# Shaping an antibody for a NADAR domain surface

How can one binder suit a surface where greasy side chains sit among charges of both signs? This site on a NADAR domain-containing protein from Fibrobacter, formed mostly of helices and loops, poses that problem: covering nonpolar groups is favorable, but burying an unpartnered charge is costly. All structures and binding effects here are computed, not measured.

Target: MPIKVTDKHVFFYHEWLSNFWNAPFEYKGRTFFCNEQAFMWEKAVLFGDKVMEEKILVASTPQEAKRLGRKVTPFDKEKWDSVRYQVMLDINYAKYSQVEDCKNRLLDPEFDGHAFVEASPRDRIWGIGLSVTNPNIDDPANWRGAISLERSSPRFATGWSRKRILRSPTVHFPIFSKQII

Starting antibody Fv: VH: EVQLQESGPSLVKPSQTLSLTCSVTGDSITNSIWSWIRKFPGNKLEYMGYIYNKGDTDYHPSLKSRISITRDTSKNQYYLQLNSVTTEDTATYYCASDIKNVWGAGTTVTVSS VL: DIVLTQSPATLSVTPGDSVSLSCRASQSIYNILHWYQQKSHESPRLLIKYAKKSLSGIPSRFSGSGSGTDFTLSINSVETEDFGMYFCQQTLYFQSTFGGGTKLEIK

Numbering is sequential along each chain. Antibody residues are marked VH or VL, and all others belong to the target. Each variant is built on and compared with the current lead, initially the starting antibody.

## 1. VL N31D/T91D

What do two new aspartates do?

Prediction: They are expected to reduce affinity greatly. In the starting antibody, VL Asn31 grazes Ser82 and the VL Thr91 backbone hydrogen-bonds to Lys79. The variant has no reliable modelled pose, and the two mutations' effects cannot be separated. Neither is kept.

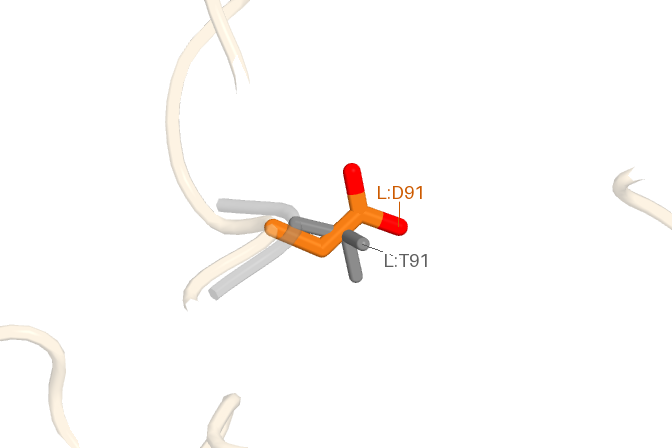
VL T91D overlaid on the earlier pose, with the old side chain gray and the new orange; target residues, blue elsewhere, are too distant to draw. In every panel, a dashed line is a polar contact in that particular model; some don't hold up in repeat predictions, and the text doesn't count them.

## 2. VH Y52F/I99V

What follows from trimming a hydroxyl in CDR-H2 and a methyl in CDR-H3?

Prediction: The pair is expected to reduce affinity and is dropped. VH Tyr52 rests against Thr73 and Pro74, and VH Ile99 against Asp76. Smaller side chains may loosen this fit, though the variant's placement is uncertain.

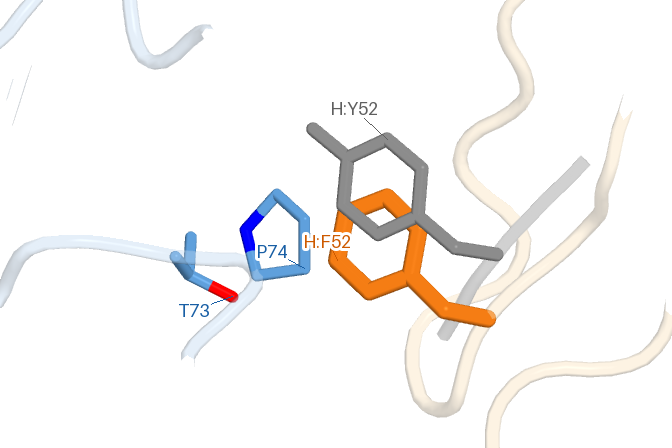
VH Y52F beside target Thr73 and Pro74.

## 3. VL I32T/S54L

What if CDR-L1 becomes more polar and CDR-L2 less so?

Prediction: This variant is expected to enhance affinity and becomes the current lead. VL Ile32 lies against Lys79, whereas threonine only brushes Val83. Neither residue at VL position 54 keeps steady target contact.

Elsewhere, VL Asn31 gains a hydrogen bond to the Ser82 backbone and VH Asn53 settles against Thr73, while VL Tyr30 loses its packing with Val83 and VL Lys53 its salt bridge to Glu78. The smaller threonine may let the interface resettle.

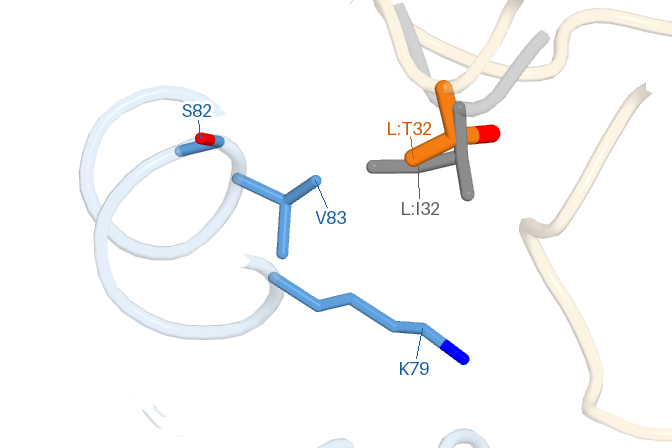
VL I32T with target Lys79, Ser82 and Val83.

## 4. VH S32G/Y52N and VL K53R

How do two smaller VH residues combine with an arginine in CDR-L2?

Prediction: Together they are expected to enhance affinity, and all three carry forward. VL Lys53 only skims Glu78 and Ser82, but arginine lies against Glu78 and forms a salt bridge, plausibly because its broad guanidinium suits a carboxylate.

VH Tyr52's packing against Pro74 fades to a light touch with asparagine, and VH Gly32 now just reaches that proline. VH Asn53 shifts its packing from Thr73 to Pro74, while VH Lys54 gains Thr73 contact and a salt bridge to Asp49. VL Lys49 and VL Phe94 lose packing with Glu78 and Pro74, respectively. The new charge pairs may outweigh these losses.

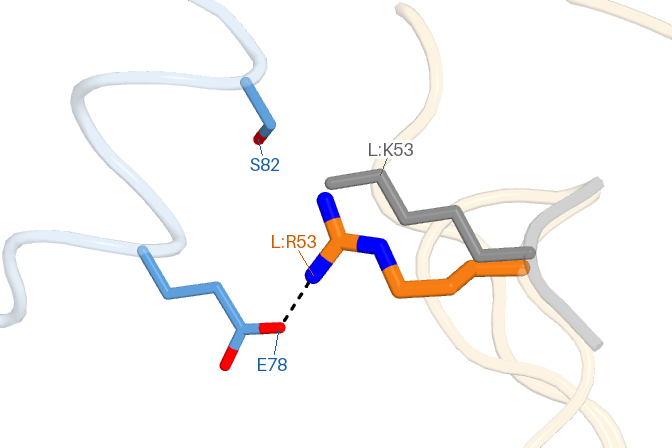
VL K53R with target Glu78 and Ser82.

## 5. VH G32R and VL Y50G

What happens when CDR-H1 gains bulk and CDR-L2 sheds it?

Prediction: The mutations are expected to reduce affinity sharply, so the current lead stands. VL Tyr50 covers Glu78, Lys79 and Ser82 and hydrogen-bonds to the Lys79 backbone. Glycine cannot replace that ring, and arginine might crowd Pro74, but no dependable pose is available to confirm either idea.

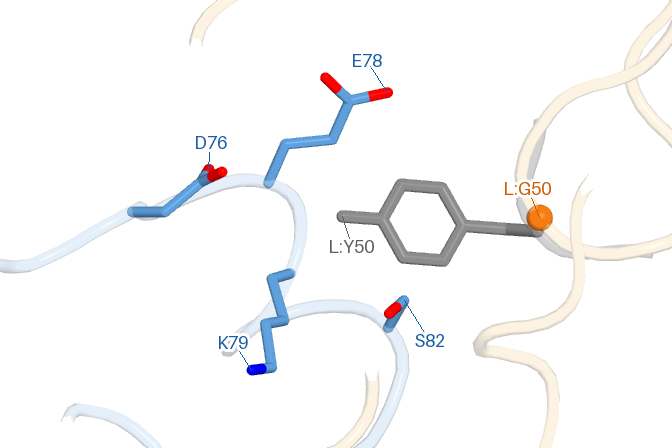
VL Y50G with target Asp76, Glu78, Lys79 and Ser82.

## 6. VH K54Q and VL L92F

How does a neutral amide in CDR-H2 fare alongside another ring in CDR-L3?

Prediction: Affinity is expected to be much reduced, and both are discarded. Glutamine cannot reproduce the VH Lys54 salt bridge to Asp49. VL Leu92 meets Leu46 while its backbone bonds to Lys79, an arrangement phenylalanine could disturb. The new contacts are unresolved.

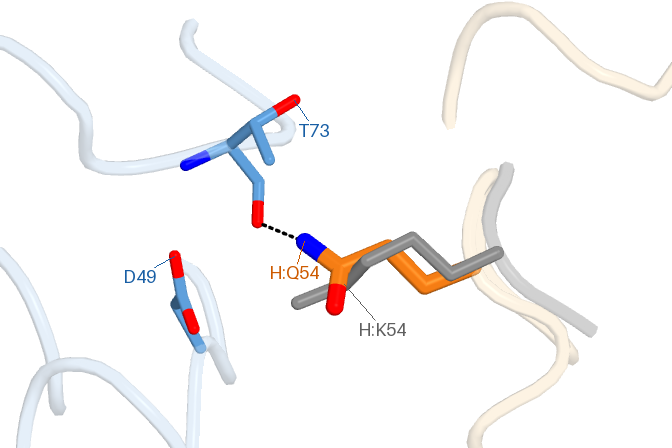
VH K54Q near target Asp49 and Thr73.

## 7. VH K54N and VL K49H/F94D

What comes of replacing two lysines and adding an acid?

Prediction: This is expected to reduce affinity severely, leaving the current lead in place. VH Lys54 pairs with Asp49, framework VL Lys49 pairs with Glu78, and VL Phe94 sits against Leu46 and Phe47. No clear pose emerges, but lost charge pairs and a carboxylate facing nonpolar groups are plausible costs.

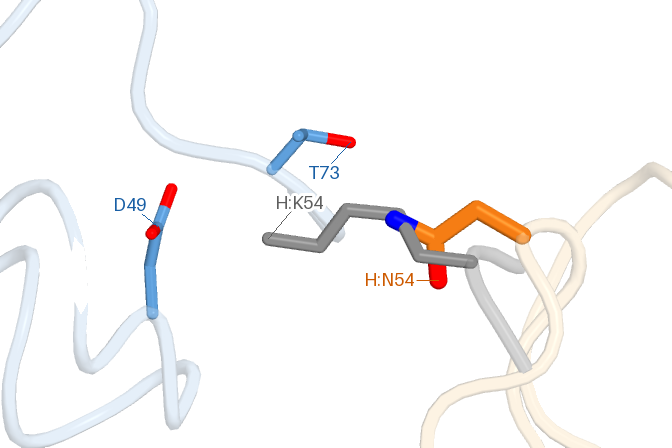
VH K54N overlaid on the earlier pose, with target Asp49 and Thr73.

## 8. VH N53D and VL N31W/Y50H

What if three hydrogen-bonding residues change together?

Prediction: The set is expected to reduce affinity greatly and is not retained. VH Asn53 bonds to Thr73, VL Asn31 to the Ser82 backbone, and VL Tyr50 to the Lys79 backbone. Altered charge, bulk and reach could upset these bonds, although the variant cannot be positioned reliably.

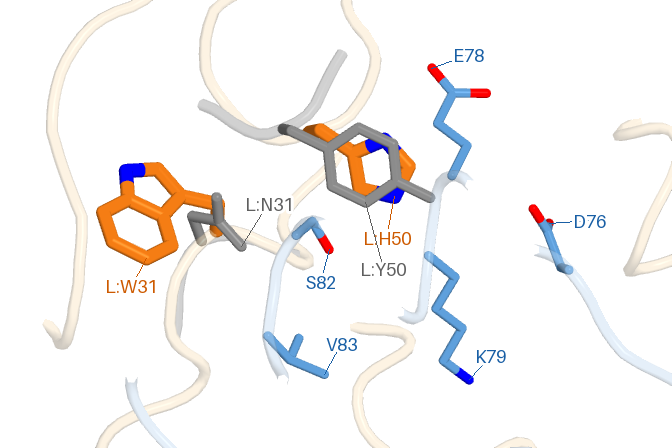
VL N31W/Y50H with target Asp76, Glu78, Lys79, Ser82 and Val83.

## 9. VH I99H and VL Y30L/Y50K

How does the antibody respond to exchanging two tyrosines and placing histidine in CDR-H3?

Prediction: A large reduction in affinity is expected, and the current lead stays. VL Tyr30 spans Val83, Gln86 and Val87 and hydrogen-bonds to Asp90. Leucine and lysine probably cannot cover the helix as the two flat rings do, and the VH Ile99 contact with Asp76 may also suffer. The resulting geometry is uncertain.

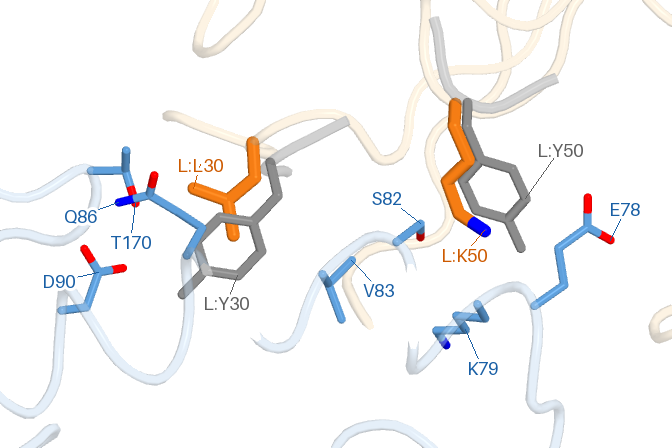
VL Y30L/Y50K overlaid on the earlier pose, with target Glu78, Lys79, Ser82, Val83, Gln86, Asp90 and Thr170.

## 10. VH N53S and VL N31H/F94L

What is the effect of replacing two asparagines and a CDR-L3 ring?

Prediction: The variant is expected to reduce affinity and is set aside. VH Ser53 loses asparagine's hydrogen bond to Thr73 and scarcely reaches Pro74. VL Leu94 keeps Phe47 but loses Leu46, and VL His31 trades the Ser82 backbone bond for contact with Ile180. A new hydrogen bond from VL Tyr93 to Lys28 apparently fails to compensate.

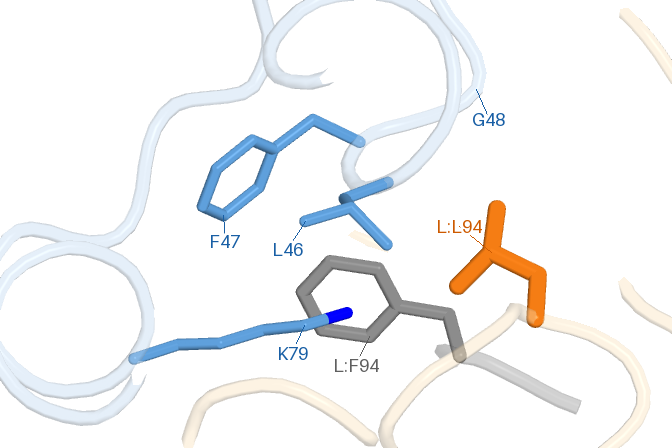
VL F94L with target Leu46, Phe47, Gly48 and Lys79.

## 11. VL Y30R/T91G/Y93K

What do two basic residues and a glycine bring?

Prediction: They are expected to reduce affinity steeply, and none is kept. VL Tyr30 covers Val83 and Val87, and VL Tyr93 covers Val45 and Leu46, surfaces probably ill suited to charged groups. Glycine might also loosen the backbone that bonds to Lys79. Without a trustworthy pose, these remain inferences.

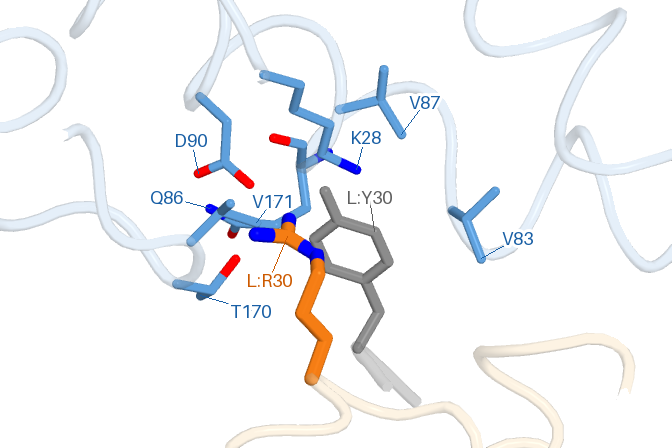
VL Y30R overlaid on the earlier pose, with target Lys28, Val83, Gln86, Val87, Asp90, Thr170 and Val171.

## 12. VH N53P and VL Y30F/K49P

How do two prolines and one fewer hydroxyl affect binding?

Prediction: Expected affinity is greatly reduced, so the current lead is unchanged. The mutations remove side-chain polar groups at positions that engage Thr73, Asp90 and Glu78. Proline may also distort CDR-H2 or the VL framework, though the modelled complex is too uncertain to tell.

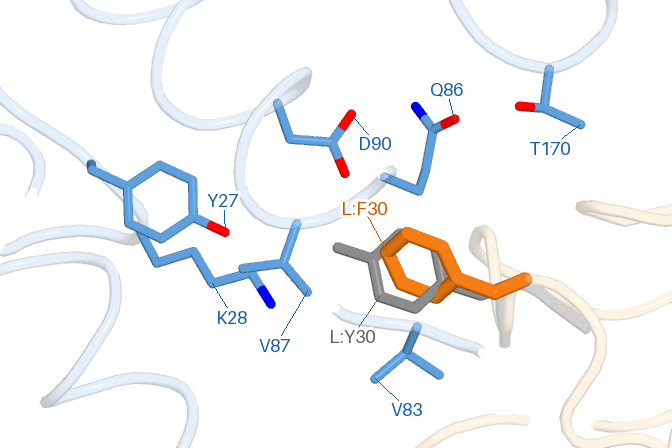
VL Y30F with target Tyr27, Lys28, Val83, Gln86, Val87, Asp90 and Thr170.

## 13. VH I33V/D58Y and VL T91D/Q95K

What happens when CDR-L3 gains opposite charges alongside two VH mutations?

Prediction: The combination is expected to enhance affinity and becomes the current lead. VL Asp91 keeps the backbone hydrogen bond to Lys79 and adds a salt bridge to it. VH Val33 meets Pro74 as isoleucine does, while VH position 58 and VL position 95 still lack steady contacts.

The salt bridge is a likely contributor, but it is not tested alone. Since variant 1 also contains VL T91D, that loss may reflect VL N31D or the different surrounding sequence.

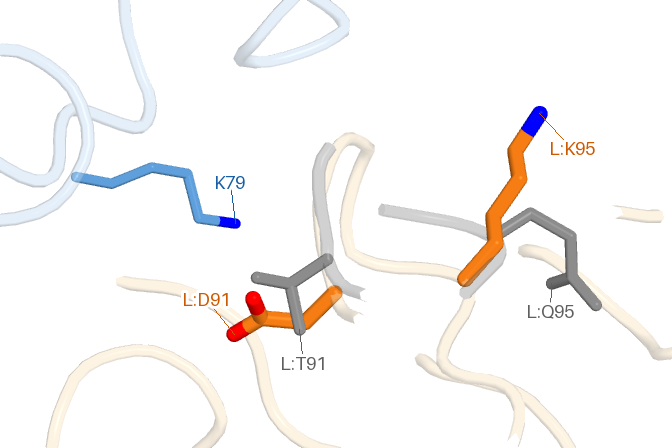
VL T91D/Q95K with target Lys79.

## 14. VH I99N and VL Y30W/L92M/Y93F

What if three VL side chains become chemical relatives while CDR-H3 gains an amide?

Prediction: These mutations are expected to reduce affinity heavily and are dropped. In the current lead, VL Tyr30 fits against Val83, Gln86 and Val87, VL Leu92 against Leu46, VL Tyr93 against Val45 and Leu46, and VH Ile99 against Asp76. Exact shape may matter here, but no convincing pose shows which change is costly.

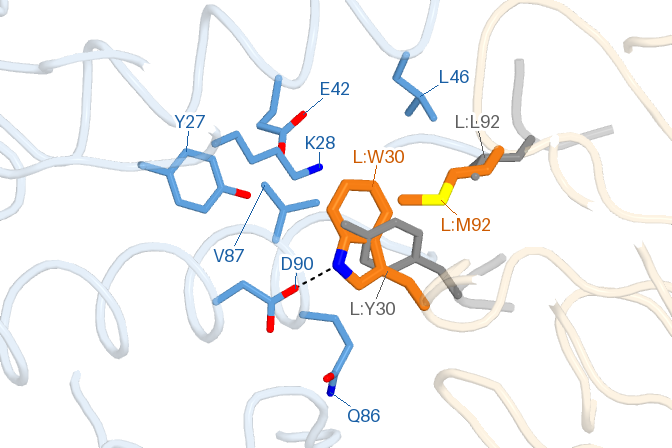
VL Y30W/L92M with target Tyr27, Lys28, Glu42, Leu46, Gln86, Val87 and Asp90.

## What does this target want from a binder?

The best design is variant 13, which carries VH S32G/I33V/Y52N/D58Y and VL I32T/K53R/S54L/T91D/Q95K. Together these are expected to enhance affinity greatly over the start.

Final design: VH: EVQLQESGPSLVKPSQTLSLTCSVTGDSITNGVWSWIRKFPGNKLEYMGYINNKGDTYYHPSLKSRISITRDTSKNQYYLQLNSVTTEDTATYYCASDIKNVWGAGTTVTVSS VL: DIVLTQSPATLSVTPGDSVSLSCRASQSIYNTLHWYQQKSHESPRLLIKYAKRLLSGIPSRFSGSGSGTDFTLSINSVETEDFGMYFCQQDLYFKSTFGGGTKLEIK

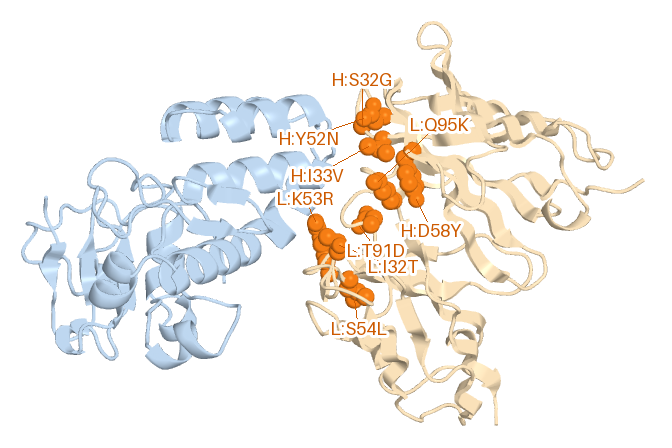
The final complex, target pale blue and binder pale orange, with side chains that differ from the start as orange spheres.

The predictions favor matched charges: basic VL Lys49 and VL Arg53 at Glu78, basic VH Lys54 at Asp49, and acidic VL Asp91 at Lys79. They also favor aromatic VL Tyr30 and VL Tyr50 along the helix from Glu78 to Val87, with VL Leu92, VL Tyr93 and VL Phe94 covering the nonpolar stretch from Val45 to Phe47. Branched VH Val33 and VH Ile99 fit against Pro74 and Asp76, while the small polar VH Asn53 and VL Asn31 hydrogen-bond to Thr73 and the Ser82 backbone.

The predictions disfavor combinations that replace the contacting VL rings, remove salt-bridging lysines, put charges against nonpolar patches or introduce interface prolines. Every variant changes several residues, so these preferences are firmer for the combinations than for any single mutation.